# Recognition of a GH84 domain-containing protein by a minibinder

A tryptophan, with its broad aromatic face and hydrogen-bonding ring nitrogen, marked the site on the target, a GH84 domain-containing protein from Euteleostomi. Every structure and binding effect described here was computed; none was measured.

Target sequence: MYAPKDELKHRLLWREPYTEHEAAQLASLIAAAREQGVELVFALSTGQDMVFSSASDRLLLQRKLRQVAAAGCSSFALLFDDIDPGLCQADRAVFPSLAQAQASVANEAYRALGQPPVFLFCPTEYCSALCSPSPSRSRYLLALGQELLPGIGIIWTGE

Starting binder, 84 residues: GRSLSDGALRLRFVAFVDEESDEDFYRKVREHHEFFRRFAEELARENGLSVRMEEIPHPERGYVEIRLRFSDGRSRMRVEVYRR

Backbone model:
Amino acid sequence: MYAPKDELKHRLLWREPYTEHEAAQLASLIAAAREQGVELVFALSTGQDMVFSSASDRLLLQRKLRQVAAAGCSSFALLFDDIDPGLCQADRAVFPSLAQAQASVANEAYRALGQPPVFLFCPTEYCSALCSPSPSRSRYLLALGQELLPGIGIIWTGE
Amino acid sequence: GRSLSDGALRLRFVAFVDEESDEDFYRKVREHHEFFRRFAEELARENGLSVRMEEIPHPERGYVEIRLRFSDGRSRMRVEVYRR
Repeated sequence: MYAPKDELKHRLLWREPYTEHEAAQLASLIAAAREQGVELVFALSTGQDMVFSSASDRLLLQRKLRQVAAAGCSSFALLFDDIDPGLCQADRAVFPSLAQAQASVANEAYRALGQPPVFLFCPTEYCSALCSPSPSRSRYLLALGQELLPGIGIIWTGE
Repeated sequence: GRSLSDGALRLRFVAFVDEESDEDFYRKVREHHEFFRRFAEELARENGLSVRMEEIPHPERGYVEIRLRFSDGRSRMRVEVYRR
């Protein structure tokens, strides 16, 4: 997976669009990866401050991803591996669980990009040690499996 | 809490393993196979179901698929193990 050198716009300033210069740099990296036969997966983390129910935040996420698509990228990942497990008050009013909030955002972004052939999702519970109480009993994973569109791949890093 | 009666489960896991040799890669595939078999069997048992498991290599695409189908006819788990 690829995260640009300017990590601020990947995590802390994820809402800010790339400048023309930054987009051109990204396009060059994507073209170079393609020439080498390497699949570049653009990864984006919304940090700990996304309001999943916010139409504005959802549109800003999609705008960033479309900018990256316009630069020639066809492979994407949304990373939710470094967030608090709770929902903010606004999101609790809309979503019954964190999994459903994350799936709602991911599904909408996936559709907005035209269902790209590679769209990955890093769950908050991405390995056995982080699953509560275990993978098979995780209400979070069960909800993801029932809500997330099947074209979206769930990143799993170990047993 | 949620259960499989609340809706069909469709989990597609993607795992990347960083192994230099084919032997080590296929050892990791077998480890994932055993882990997800146990995961799926426990989940099936908790919901009064059984699960069937199949391993399908995709050498031209660089991964091995582990396919798990639940006896409700609609729930499934798919694991794709890629060599990074």

The binder's first strand paired with the target backbone at Gly145, Ile154 and Trp156. Its first helix lay against target Trp156 and the Pro135–Arg137 loop, while its N-terminal loop met target Gln146.

## Step 1. p.Gly7Ser

Binder Gly7, in the N-terminal loop, made a backbone hydrogen bond to target Gln146. Computationally, the binder carrying serine bound less favorably than the starting design, which was retained. That bond disappeared, as did one from binder Ser3 and some packing by binder Arg2, suggesting a wider disturbance of the loop.

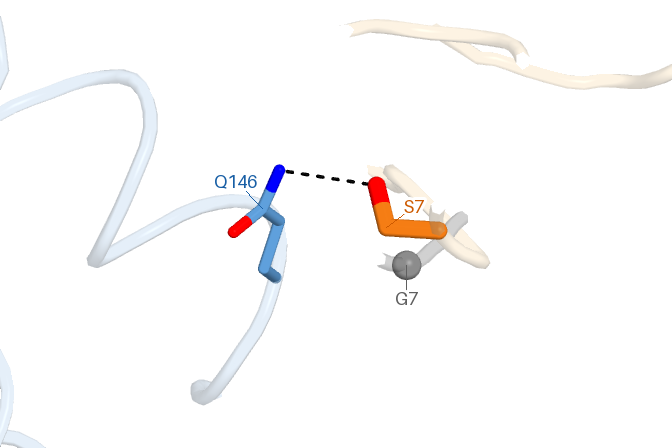
Replacement p.Gly7Ser beside target Gln146, with the old residue gray, the new orange and the target blue. These views use one predicted model apiece and draw its polar contacts as dashes; the text goes by what most predictions agree on, which may be fewer bonds.

## Step 2. p.Leu11Arg

Arginine replaced binder Leu11, a first-strand residue resting on target Gly145. Severe impairment of binding was predicted, and leucine stayed. The arginine could not be placed reliably; a long, charged chain probably fitted poorly so close to the target helix.

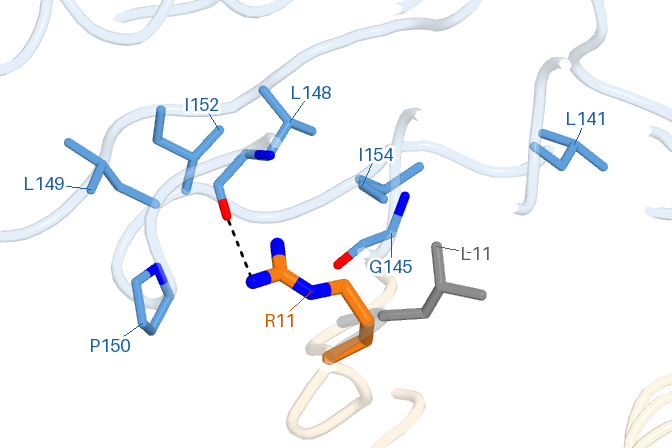
Replacement p.Leu11Arg near target Leu141, Gly145, Leu148 and Ile154.

## Step 3. p.Ala15Val

Binder Ala15, farther along that strand, only grazed target Trp156. With valine there, binding was expected to strengthen, and the replacement was kept. Valine packed against the tryptophan, presumably covering nonpolar surface beyond a methyl group's reach.

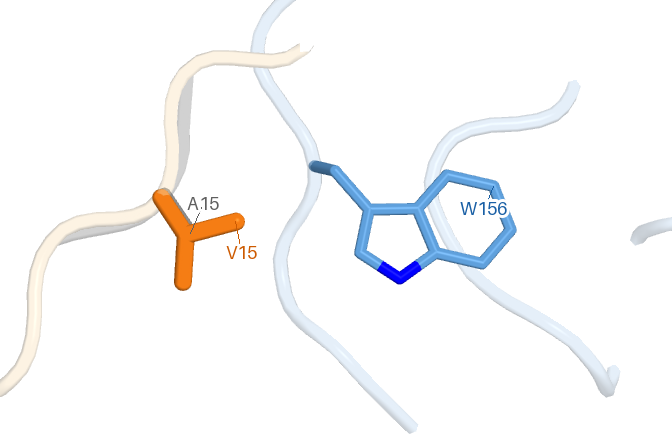
Replacement p.Ala15Val beside target Trp156.

## Step 4. p.Gly7Val

Valine replaced binder Gly7, the backbone partner of target Gln146. Computationally, this variant bound comparably to the running best and was set aside. Packing on Gln146 took the place of the hydrogen bond, perhaps compensating for it.

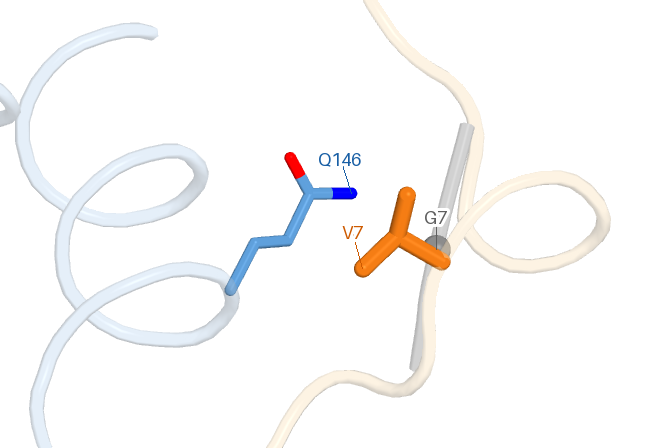
Replacement p.Gly7Val beside target Gln146.

## Step 5. p.Arg10Asn

Binder Arg10, in the first strand, paired backbone to backbone with target Gly145. Asparagine brought a predicted enhancement of binding and was carried forward. The same hydrogen bond remained, so the contacts did not explain the gain.

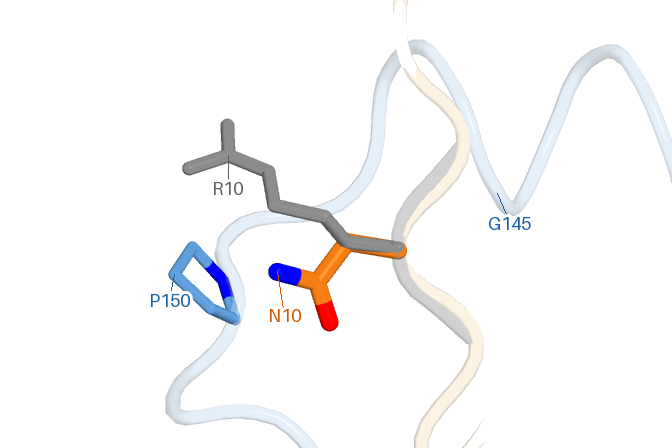
Replacement p.Arg10Asn with target Gly145 and Pro150.

## Step 6. p.Phe35Glu

Binder Phe35, in the first helix, lay against target Trp156 and Glu159. With glutamate, the association was expected to tighten, and this became the running best. Glu35 hydrogen-bonded to target Ser128 and Trp156 and packed against Gly158 and Glu159. Binder Phe13 and Phe39 also reached target Leu141, and binder Glu46 bonded to target Ser136. A hydrogen-bond acceptor apparently suited this polar patch despite the neighboring acid.

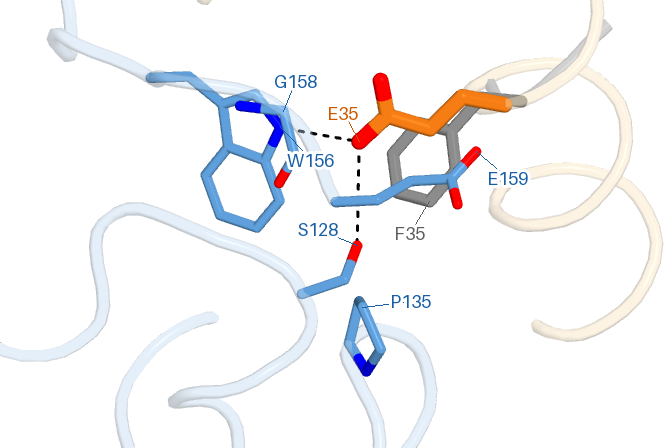
Replacement p.Phe35Glu among target Ser128, Trp156, Gly158 and Glu159.

## Step 7. p.Glu46Asp

Binder Glu46, in the same helix, hydrogen-bonded to target Ser136 and leaned on Arg137. In the model, the aspartate variant bound much like the running best and was not adopted. A salt bridge to target Arg137 replaced both contacts, seemingly an even trade.

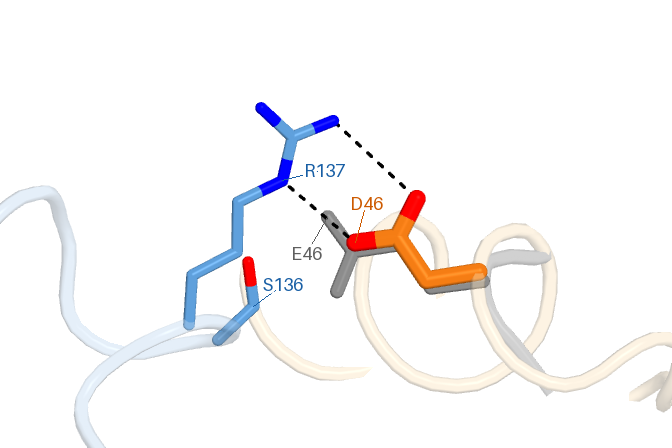
Replacement p.Glu46Asp with target Ser136 and Arg137.

## Step 8. p.Gly7His

Histidine replaced binder Gly7, whose backbone bonded to target Gln146. No net effect on binding was predicted, and glycine stayed. Histidine preserved the bond and added packing on Gln146, which apparently counted for little.

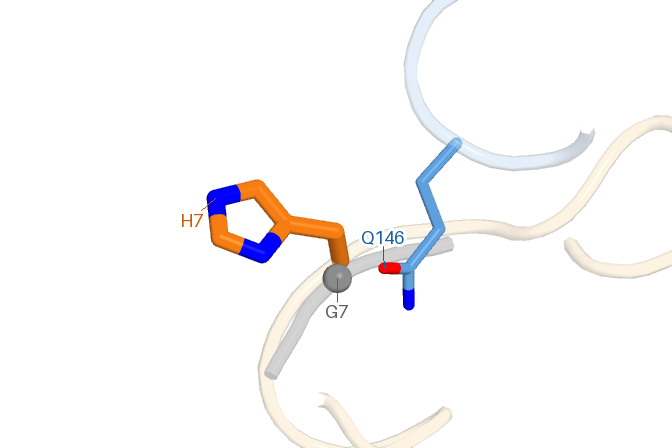
Replacement p.Gly7His beside target Gln146.

## Step 9. p.Arg2Pro, p.Ala8Pro and p.Arg12Asn

In the binder's loop, Arg2 contacted target Ala143 and Gln146 and formed a salt bridge with Glu147, while Ala8 skimmed target Gly145 and Gln146. On the strand, binder Arg12 touched target Gly153 and bonded to the backbones of Gly151 and Ile154. With all three replacements, binding was expected to remain about the same, and none was kept.

Pro2 settled against target Arg137 through Arg139 and Leu142, and Pro8 remained peripheral. Asn12 bonded to the target Pro150 backbone and retained the Ile154 pairing. Gains and losses may have cancelled.

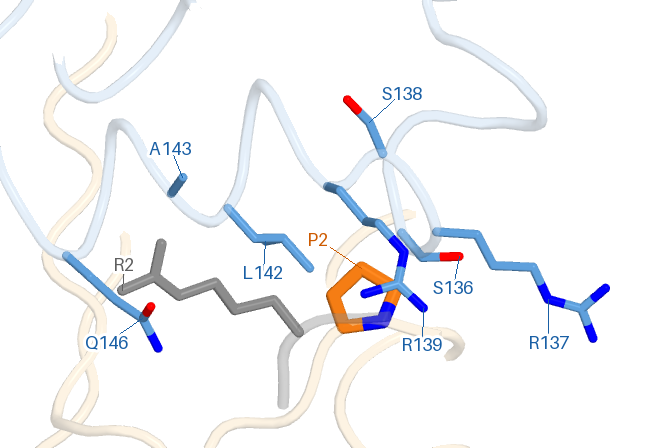
Replacement p.Arg2Pro near target Arg137, Arg139, Leu142, Ala143 and Gln146.

## Step 10. p.Phe13Leu

Binder Phe13 projected from the first strand onto target Leu141, Ile154 and Trp156. Computationally, the leucine variant bound far less favorably than the running best and was discarded. Leucine no longer reached Leu141, and binder Glu35 and Glu46 also lost contacts. The full aromatic ring was probably needed to fill this hydrophobic space.

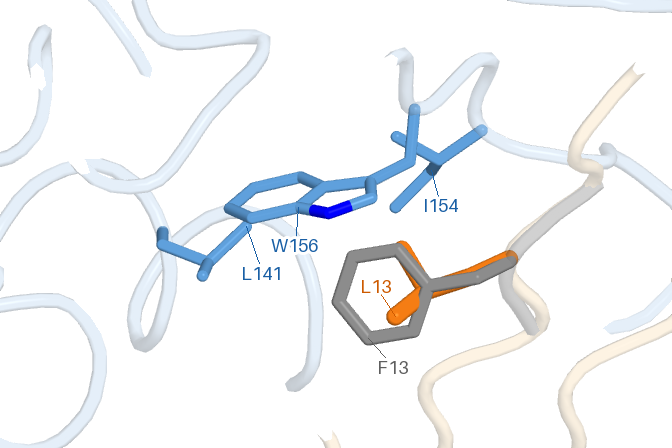
Replacement p.Phe13Leu among target Leu141, Ile154 and Trp156.

## Step 11. p.Tyr82Lys

Binder Tyr82, in the fourth strand, had no lasting contact with the target. Lysine left predicted binding essentially unchanged and was not retained. It too found no steady partner. Elsewhere, binder Ser5 gained packing on target Gln146, while binder Arg2 lost contacts, including its salt bridge.

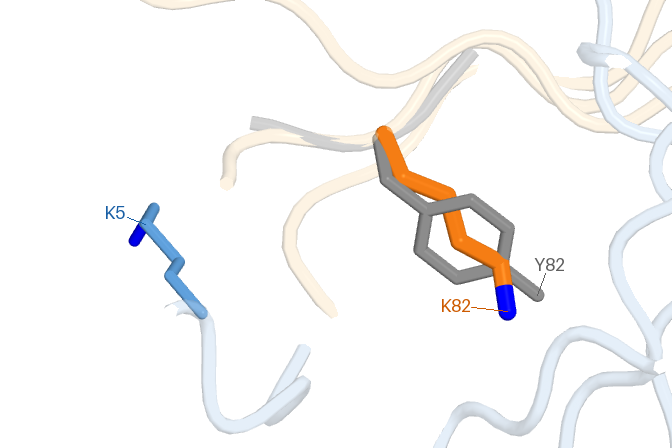
Replacement p.Tyr82Lys with target Lys5.

## Step 12. p.Leu43Ile

Binder Leu43, in the first helix, rested on target Leu142. With isoleucine, binding was expected to weaken, so leucine remained. Isoleucine met target Ser136 instead, and binder Glu46 lost its bond to that serine. Branching nearer the backbone may have misdirected the nonpolar bulk.

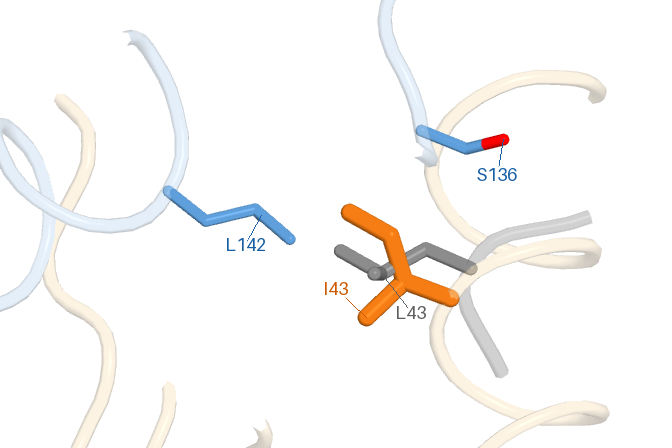
Replacement p.Leu43Ile with target Ser136 and Leu142.

## Step 13. p.Leu43Asp

Aspartate replaced the same binder leucine, the partner of target Leu142. Computationally, this variant bound much worse than the running best and was dropped. Aspartate merely brushed target Ser136, and binder Arg2 and Ser3 lost contacts. A short, charged group was probably a poor match for the nonpolar Leu142.

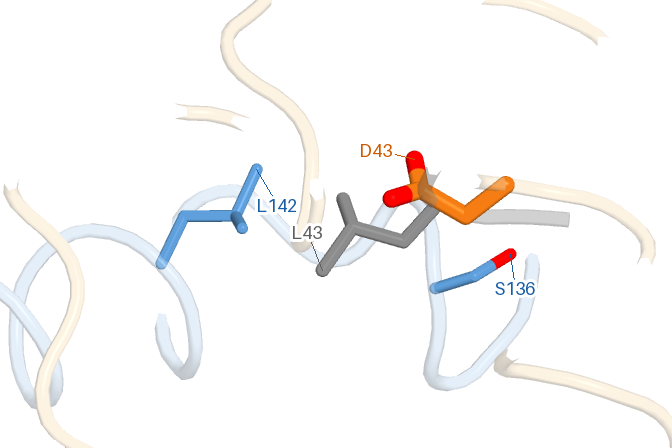
Replacement p.Leu43Asp with target Ser136 and Leu142.

## Step 14. p.Asn10Met

Binder Asn10 held the strand's backbone bond to target Gly145. Methionine had no net predicted effect on binding, and asparagine stayed. The bond survived, and added packing on target Pro150 seemed to offer little.

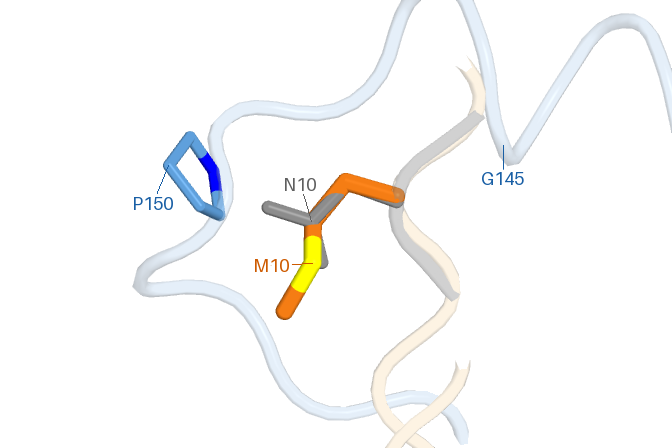
Replacement p.Asn10Met with target Gly145 and Pro150.

## Step 15. p.Ala8Gln, p.Leu11Ala and p.Glu46Asp

Binder Ala8 grazed target Gly145 and Gln146, binder Leu11 lay on Gly145, and binder Glu46 engaged target Ser136 and Arg137. With the replacements combined, binding was expected to strengthen, and all three were kept.

Gln8 stayed marginal, Ala11 still met Gly145, and Asp46 formed a salt bridge with Arg137. Binder Arg2 and Leu9 gained packing, although Glu35 lost target Ser128 and Leu43 lost target Leu142. Alanine may have eased the strand's fit, but no single replacement could be credited; p.Glu46Asp alone had been neutral.

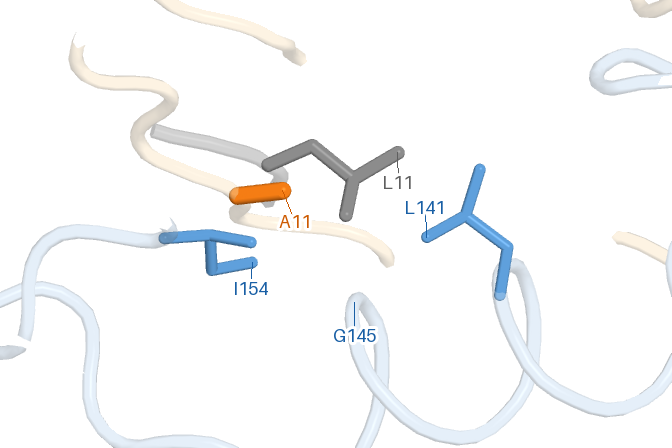
Replacement p.Leu11Ala among target Leu141, Gly145 and Ile154.

## Step 16. p.Asn10Ala, p.Phe36Ser and p.Arg84Tyr

Binder Asn10 contacted target Gly145 and Pro150, Phe36 of the binder helix lay against target Trp156, and the binder's terminal Arg84 had no steady partner. Computationally, the triple variant bound far less favorably than the running best and was rejected.

Ala10 lost the backbone bond, Ser36 left Trp156, and Tyr84 scarcely reached target Met1. Binder Arg2 also lost contacts, though Glu35 regained target Ser128. Removing aromatic packing was a plausible cause, but it was not tested alone.

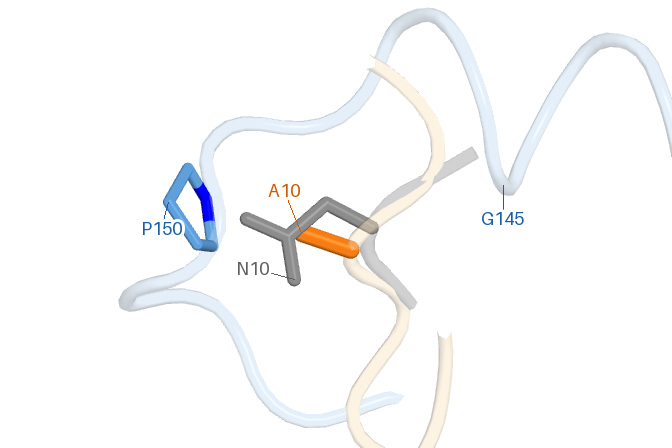
Replacement p.Asn10Ala with target Gly145 and Pro150.

## The resulting design

The best design came from step 15, with predicted binding far better than at the start. It carried p.Ala8Gln, p.Arg10Asn, p.Leu11Ala, p.Ala15Val, p.Phe35Glu and p.Glu46Asp.

Final sequence: GRSLSDGQLNARFVVFVDEESDEDFYRKVREHHEEFRRFAEELARDNGLSVRMEEIPHPERGYVEIRLRFSDGRSRMRVEVYRR

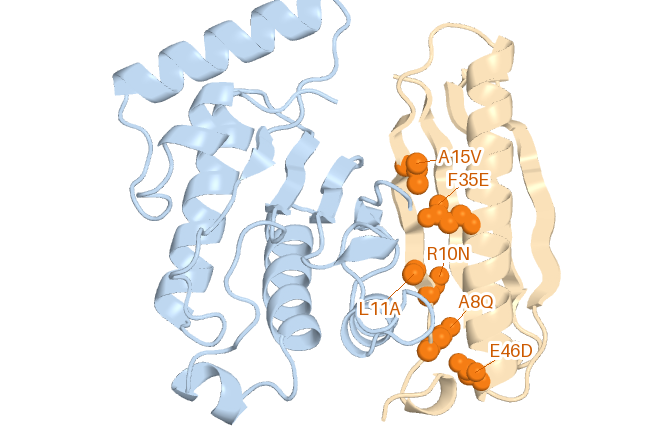
The final complex, with the target pale blue, the binder pale orange and side chains differing from the start as orange spheres.

## What the target favored

The predictions favored a binder strand whose positions 10, 12 and 14 paired with the target backbone, supported by nonpolar packing around target Leu141, Ile154 and Trp156. This meant an aromatic ring at binder position 13 and valine rather than alanine at 15. Binder Phe36 and Phe39 completed the cluster, though neither was varied alone.

At the polar margins, the predictions preferred glutamate at binder position 35 and accepted either acid at 46, facing target Arg137. Asparagine surpassed arginine at binder position 10, and methionine did about as well as asparagine. Position 11 accommodated leucine or alanine, and 43 did best with leucine.

The binder replacements to avoid, by prediction, were arginine at 11, leucine at 13, aspartate at 43 and the combination that removed Phe36, followed by the less costly isoleucine at 43 and serine at 7.